Sequence variants of a nanobody directed at a Burkholderiales site-specific integrase

The target was a site-specific integrase from Burkholderiales, possibly a single domain of it, with the sequence: MTINRHSKSVTPIHKSYARQMANLWSSCGESKTKHAKTLTKQDIELVLTYIEPRQHAPRNRALLMITYYSGMRVGEVAGLRYKDIVDVDRNIRAEILLLPEITNGAAERTVFISEKLRLELTHYLNVTEFRDPHDKFFYTQKKNSEGFTPNTLAQHFHYLYRRSGVVGATGHSGRRSFIKNLASKGVSVHVLADLAGHKSVATTRQYINKKEDVQRQAVELI

The starting binder was a nanobody (VHH) with the sequence: EVQLVESGGGLVQPGGSLRLSCAASGFTISEASVSWVRQAPGKGLEWIGRINILGVTFYNPSLKSLVTISRDNSKNTLYLQMNSLRAEDTATYYCATSDYGFTYYPGYDYWGQGTTVTVSS

A model of the two together, with the target as the first chain:
């Protein structure tokens, strides 16, 4: 890796540093989410059709659905534990708090579990044994499983989409679809930013529309 | 308005066959995942199978050899063919679907009223 220290006295150093920080932020997955394929209804059904007759079908379905219906990042899903999502009465929580240890140091946020998602996760819960509240919610092997790492879960999503014939989809596609679908239903950019865990509404606006089209239409309103 | 109406139930002898129909209105049946579910007297709901928007069928493994799900898109109608019926197949039979078509039972948003099948000598 080459560090660009000096092409001009101060400006090159600041630009090189900013470029390095942008590269680090792109590795957090948000840039990849922005460019990920949006999943159509047919795409989801292709993946579910592949999953259903195969081993771990309830788990793989729940993995797909949690990214699609809650917008959680792959790394957050990988870090999710039983106690984070299941309450003391063995019910799926309506809200979960993602602490920095799960968000990989990003700001904590609340993820809201819709009734549709709750039903999907409840099915998985009902067919899976958990021995300890700190067990990963999404196992890799049933006994003595430590669960997925962010990288192995990303690879797992890549495998599922490739095997299902959903070209261009990645582990970021569920989250992108969540954001885009809510935007298409008129959810305000500020609410979307909160749901997505974006620090700035500018990041969220990149999912909603092409700025030129919005700007062009806005001036026609007056 | 989304509506599902089952028909074709009745009394049938053991070993017999029966075809149930589920007429859909308010939506296009080929654009939704639609399931057949049954409830025997005093029992919980039991999923029979479904047909998805790709036309692929899935079945409860315990019923797989006894049932066939099909649809006729020109009539907007779903069918359940049942063969080699036994007394334990006595139940009320429902078709069900949801807004997005992915939900496991009991997450269906729309249900028919049901049609009753009685298997008796």
């Amino acid at each position: 890796m080459t560090i660009n220290r000096h092409s001009k006295s101060v400006t090159p150093i600041h630009k090189s540093y900013a470029r390095q920080m942008a590269n680090l932020w792109s590795s957090c997955g948000e840039s990849k989410t922005k460019h990920a394929k949006t999943l159509t209804k047919q795409d989801i059904e292709l993946v579910l059709t592949y999953i259903e007759p195969r081993q771990h079908a309830p788990r793989n379905r729940a993995l797909l659905m949690i990214t699609y219906y809650s917008g959680m990042r792959v790394g957050e899903v990988a870090g999710l534990r039983y106690k984070d999502i299941v309450d003391v009465d063995r019910n799926i929580r309506a809200e979960i708090l993602l602490l920095p240890e799960i968000t990989n140091g990003a700001a904590e946020r609340t993820v809201f579990i819709s009734e549709k998602l709750r039903l999907e996760l409840t099915h998985y819960l009902n067919v899976t044994e958990f021995r300890d509240p700190h067990d990963k919610f999404f196992y890799t092997q049933k006994k003595n499983s430590e669960g997925f790492t962010p990288n192995t879960l990303a690879q797992h999503f890549h495998y599922l989409y490739r095997r299902s014939g959903v070209v261009g989809a990645t582990g970021h596609s569920g989250r992108r679809s969540f954001i885009k679908n809510l935007a298409s239903k008129g959810v305000s950019v500020h609410v979307l930013a909160d749901l997505a865990g974006h620090k700035s509404v500018a990041t969220t606006r990149q999912y909603i529309n092409k700025k030129e089209d919005v700007q062009r239409q806005a001036v026609e309103l007056i | 308005e989304v509506q599902l109406v089952e028909s074709g139930g009745g009394l049938v002898q053991p070993g017999g066959s029966l075809r149930l129909s589920c007429a859909a209105s308010g939506f296009t049946i080929s654009e939704a995942s639609v399931s057949w579910v049954r409830q025997a007297p005093g029992k919980g709901l039991e999923w029979i199978g479904r047909i998805n928007i790709l036309g692929v069928t899935f079945y409860n493994p315990s019923l797989k050899s006894l049932v066939t799900i099909s649809r006729d898109n020109s009539k907007n109608t779903l069918y359940l063919q049942m063969n080699s019926l036994r007394a334990e197949d006595t139940a009320t039979y429902y078709c069900a679907t949801s807004d997005y078509g992915f939900t496991y039972y009991p997450g269906y948003d729309y249900w028919g009223q049901g049609t009753t099948v009685t298997v008796s000598s």

Residues are numbered sequentially along each chain, not by an antibody scheme. The site lay on a helical surface of the target. The binder's CDR2 loop ran along target residues K41 to E52, while CDR3 reached a largely hydrophobic patch around target I44, L48 and M65 and a neighboring stretch from K116 to H123. All structures and binding changes were computed, not measured, and reflect a model's assessment of each predicted interface. Each variant was made from, and compared with, the best design so far, termed the baseline.

1. I53H+L54F altered two CDR2 residues: I53 had rested against target K41, Q42 and E45, and L54 against target E45 and L46. The double substitution greatly reduced predicted affinity and was not retained. The variant could not be placed reliably on the target. Rings may fit this helix surface less well than branched aliphatic side chains, although the two edits were not separated.

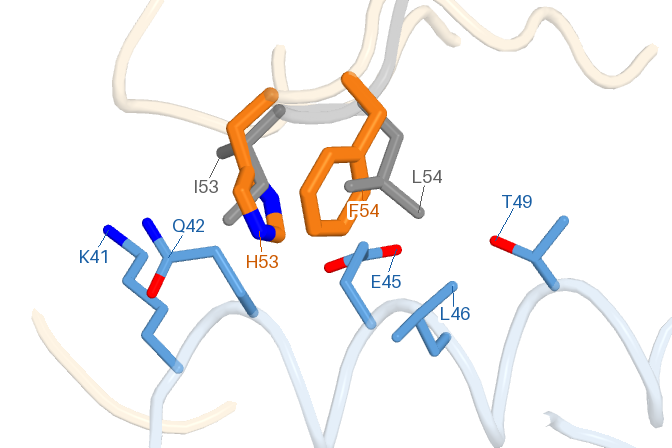
I53H+L54F laid onto the baseline pose, with old side chains in gray, new ones in orange, and target K41, Q42, E45, L46 and T49 in blue. The close-ups each come from a single predicted structure, whose polar contacts are dashed; the text follows the consensus of the predictions, so the two can differ.

2. F102L+T103V changed CDR3, where F102 had contacted target K41, I44, L48 and M65 and made a backbone hydrogen bond to target R61, and T103 had grazed target R61 and E120. The predicted effect on binding was detrimental, and the baseline stood. No dependable pose emerged. Leucine may have covered the hydrophobic patch less fully, but the valine could also have contributed.

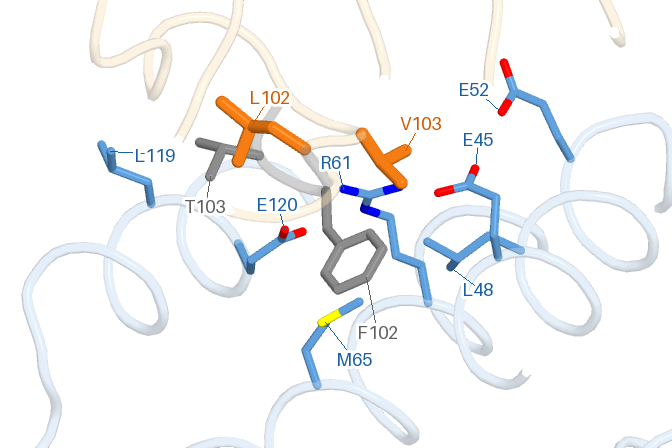
F102L+T103V laid onto the baseline pose, near target L48, R61, M65 and E120.

3. R50Y+Y104E replaced R50 in CDR2, which had formed a salt bridge with target E52 while lying near the like-charged target R61, and Y104 in CDR3, which had hydrogen-bonded to that arginine and leaned on it and on target E120 and H123. The modelled consequence for complex formation was a large loss, and both edits were dropped. The binding geometry was uncertain. Removing the salt bridge and bringing a carboxylate near target E120 were both plausible causes.

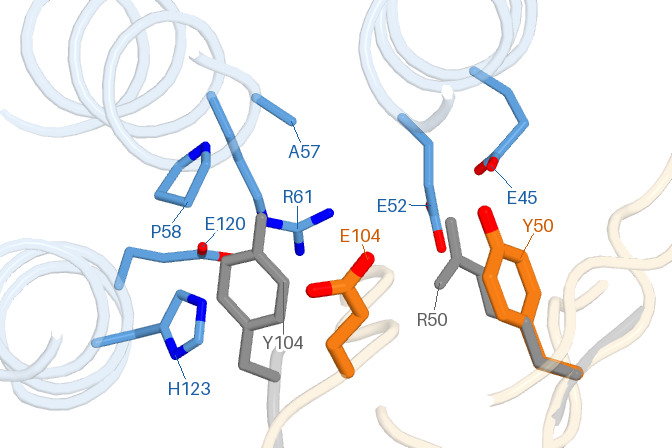
R50Y+Y104E laid onto the baseline pose, near target E52, R61, E120 and H123.

4. G107L added a side chain at a CDR3 glycine that had only brushed target L119. When it was introduced into the baseline, predicted binding held steady, and the edit was not kept. The new leucine settled against target L119, which suggested that extra hydrophobic contact from this position was worth little.

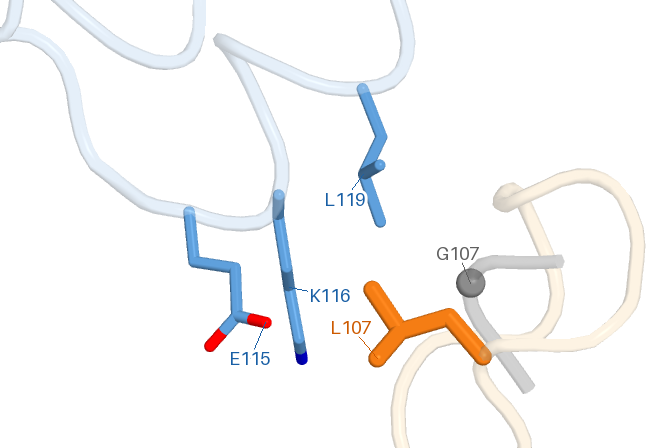
G107L with target E115, K116 and L119.

5. A32Y+D109G changed A32 in CDR1, in marginal contact with target K41, and D109 in CDR3, in marginal contact with target K116. The variant gained predicted affinity and became the baseline. Binder Y32 still only skirted target K41, and G109 had no persistent partner, but the pose shifted. Binder Y108 gained a hydrogen bond to target E115 and contact with target L119, while binder R50 no longer lay close to target R61. The benefit was therefore probably indirect and could not be assigned to either edit.

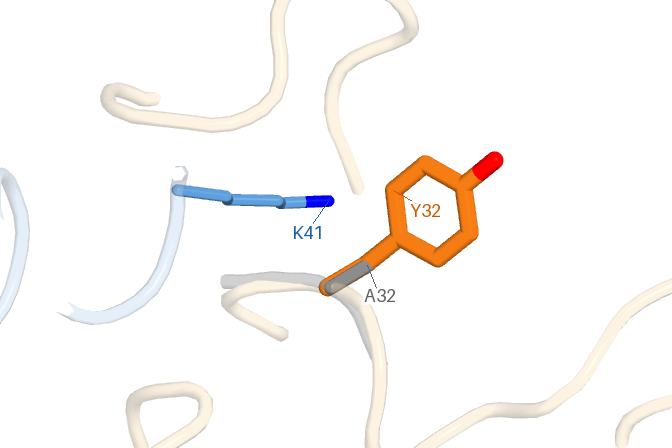
A32Y with target K41.

6. I53D put a carboxylate in place of the CDR2 isoleucine that had lain against target K41, Q42 and E45. The substitution sharply reduced computed affinity and was discarded. No trustworthy pose was obtained. Aspartate probably gave up nonpolar packing and may have been repelled by target E45, despite the nearby lysine.

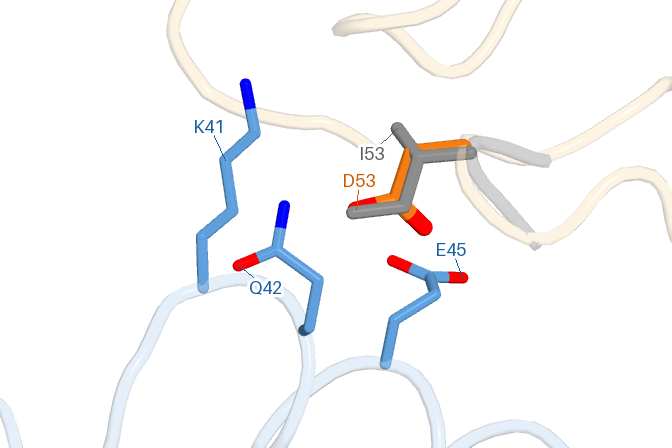
I53D laid onto the baseline pose, near target K41, Q42 and E45.

7. L54H replaced the adjacent binder leucine, which had contacted target E45 and L46. Its predicted effect on binding was strongly detrimental, leaving the baseline unchanged. The complex could not be modelled with confidence. As with the phenylalanine in variant 1, a flat ring may have been a poor substitute for leucine's shape, here with the added cost of polarity.

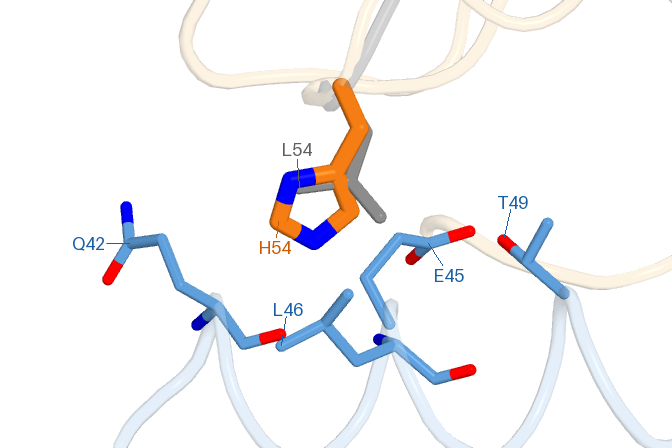
L54H laid onto the baseline pose, near target Q42, E45, L46 and T49.

8. T103N exchanged one small polar CDR3 residue for another, where threonine had lightly touched target R61 and E120. The predicted result was a gain in binding, and the variant became the baseline. Binder N103 merely grazed target E52, but the pose shifted, and binder Y108 lost its contacts with target E115 and L119. In the new arrangement, binder F102 had left target L48 and lay against target R61, L119 and E120. Binder Y100, which in the starting design had rested on target Y69 and K116, now occupied the hydrophobic patch. Asparagine lacks threonine's β-branch and suits turns, so it may have favored this placement of the loop.

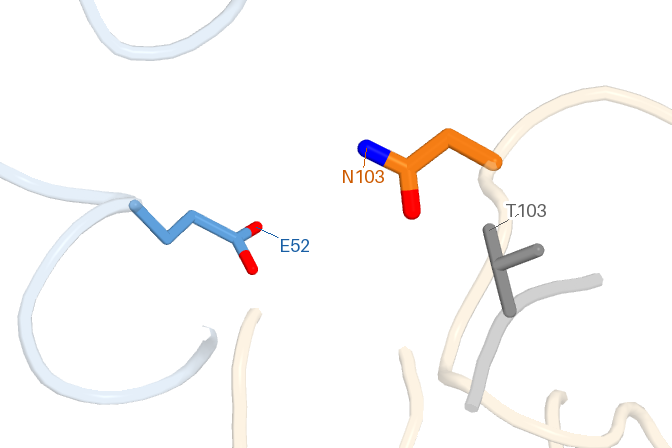
T103N with target E52, the previous binder laid onto the new pose.

9. Y100F removed the hydroxyl from binder Y100, which had contacted target K41, I44, L48 and M65 and hydrogen-bonded to target Y68 and, through its backbone, to target R61. With this edit, modelled binding was essentially unchanged, and tyrosine was retained. Phenylalanine preserved all of these interactions except the bond to target Y68, implying that the hydroxyl contributed little.

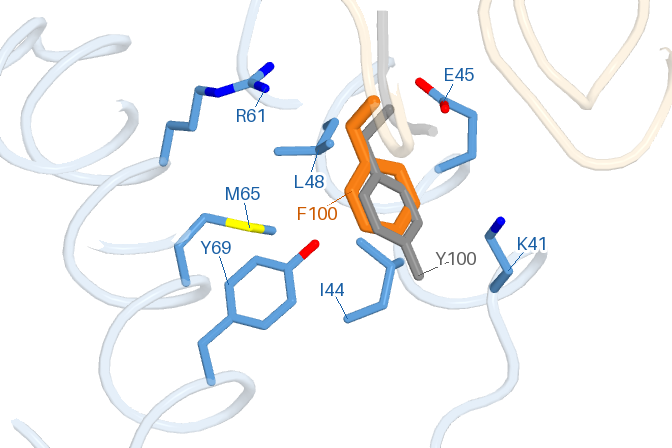
Y100F with target K41, I44, L48, R61 and M65.

10. G107Y+G109D altered two CDR3 glycines, of which G107 had just reached target L119 and G109 had made no consistent contact. The variant kept its predicted affinity and was not adopted. Binder Y107 lay against target L119, while D109 found no stable partner. Elsewhere, binder D99 gained a salt bridge with target K41, binder F102 a contact with target H123, and binder N103 a hydrogen bond to target E52. The contacts did not explain why these additions brought no benefit.

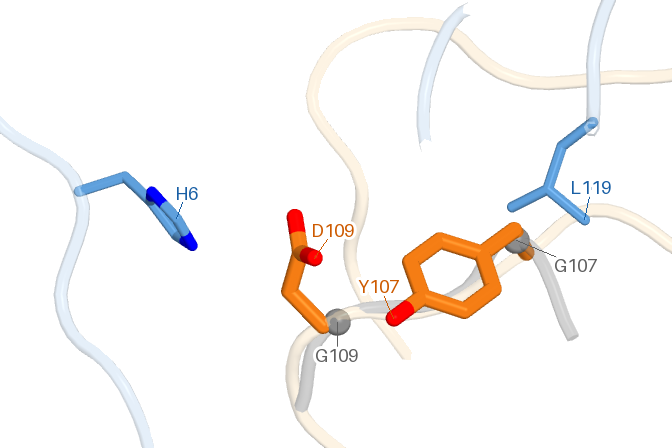
G107Y+G109D with target H6 and L119, the previous binder laid onto the new pose.

11. Y32M+F102M replaced two binder aromatics: Y32, at the fringe of target K41, and F102, against target R61, L119 and E120. The paired substitution enhanced predicted affinity and was carried forward. Binder M32 remained peripheral, and M102 kept the contacts with target L119 and E120 but not R61. Flexible methionine may have suited this surface better than a ring, though the edit at position 32 could equally have mattered.

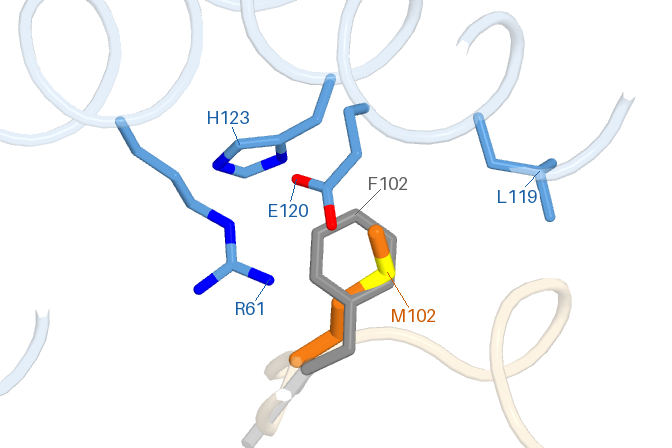
F102M with target R61, L119, E120 and H123.

12. M102F+G109D restored two starting residues, where binder M102 had contacted target L119 and E120 and G109 had lacked a steady partner. The computed effect on binding was highly detrimental, and the baseline stood. Binder D109 made no lasting contact, but the pose shifted, and F102 reclaimed the hydrophobic patch and the backbone bond to target R61. Binder Y100 moved from target K41 and I44 to K116, binder Y104 returned to target R61, and binder D99 lost a salt bridge with target K116. This return toward the starting arrangement probably underlay the loss. Both restored residues had been tolerated together in variant 10, so their effect appeared to depend on the surrounding sequence.

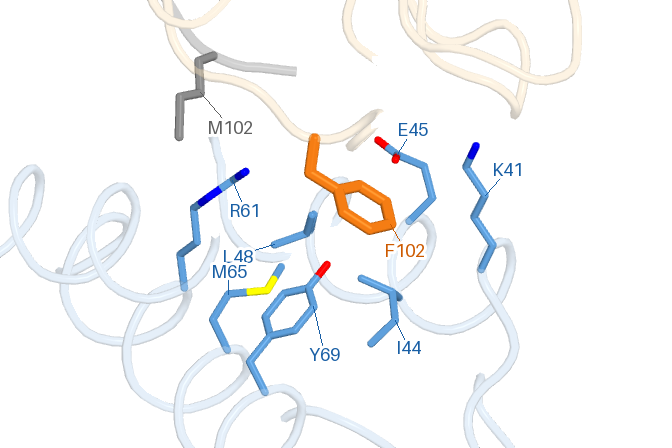
M102F with target K41, I44, L48, R61 and M65, the previous binder laid onto the new pose.

13. I53H+G101D changed binder I53, seated against target K41, Q42 and E45, and the CDR3 residue G101, which had no regular target contact. The prediction was a large loss in complex formation, and neither edit was kept. No reliable pose was found. The result agreed with the other replacements of I53, although losing glycine's flexibility beside binder Y100 may also have been costly.

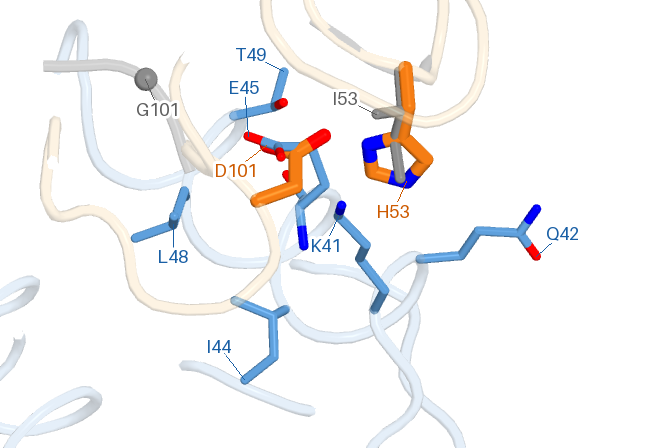
I53H+G101D laid onto the baseline pose, near target K41, Q42, I44, E45 and L48.

14. P106L replaced a CDR3 proline that had made glancing contact with target L119. When it entered the baseline, predicted binding declined, so proline was retained. The leucine made no sustained contact with the target. Because so little direct contact was lost, proline's likelier role was to restrain the loop.

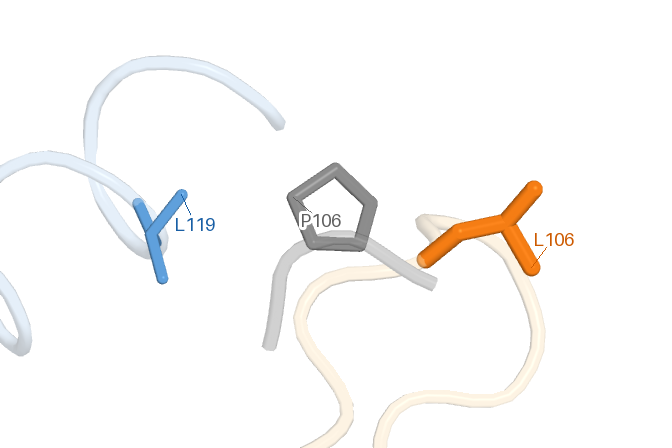
P106L with target L119.

15. Y100L removed the binder ring that had covered target K41, I44, E45, L48 and M65, at a residue whose backbone bonded to target R61. The variant lost predicted affinity and was set aside. Leucine kept the backbone bond and the contacts with target K41, I44 and M65 and added target Y69, but no longer reached E45 or L48. Given the tolerance of phenylalanine, an aromatic ring seemed better able to span the patch.

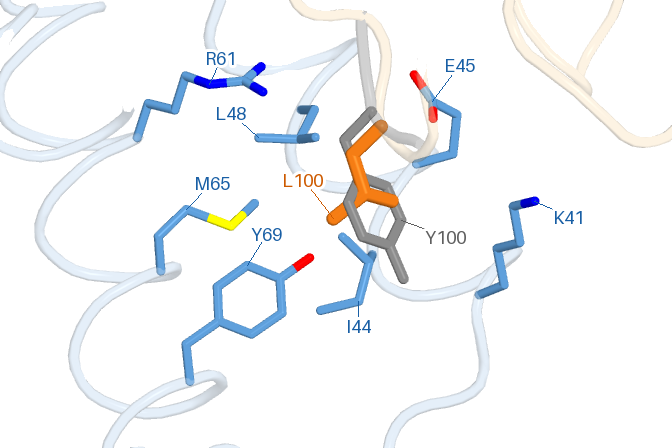
Y100L with target K41, I44, E45, L48, M65 and Y69.

The best design overall was variant 11, which differed from the start by A32M+F102M+T103N+D109G. Its predicted binding ranked far above that of the start, and its interface was modelled with moderate confidence. Its sequence was: EVQLVESGGGLVQPGGSLRLSCAASGFTISEMSVSWVRQAPGKGLEWIGRINILGVTFYNPSLKSLVTISRDNSKNTLYLQMNSLRAEDTATYYCATSDYGMNYYPGYGYWGQGTTVTVSS

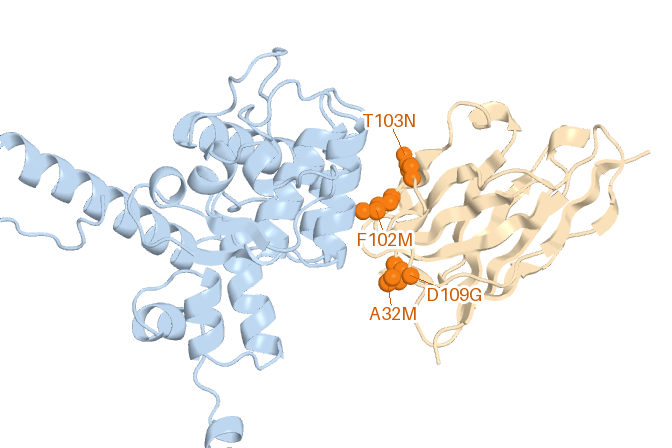
The whole final complex, with the target in pale blue, the binder in pale orange, and side chains that differ from the start as orange spheres.

Taken together, the predictions favored branched aliphatic side chains at binder positions 53 and 54, against target K41, Q42, E45 and L46. Around them, binder N52 hydrogen-bonded to target T49, binder V56 and F58 lay against that threonine, and the backbone of binder E31 bonded to target K41, although none of these four was varied. The salt bridge from binder R50 to target E52 persisted, and binder Y104 ended against target H123, bonded to the backbone of target L119; these two were tested only together.

In CDR3, the predictions favored an aromatic residue at position 100 on the patch formed by target I44, L48 and M65, with binder M102 against target L119 and E120 and binder D99 paired with target K116. Binder N103 and P106 appeared to support this arrangement with little direct contact, while M32 and G109 accompanied gains without being tested alone. The changes to avoid, according to the predictions, were rings or an acidic group in the 53–54 pair, leucine at 100 or 106, and combinations that returned residue 102 to the hydrophobic patch. Added bulk at position 107 made more contact without any expected gain in affinity.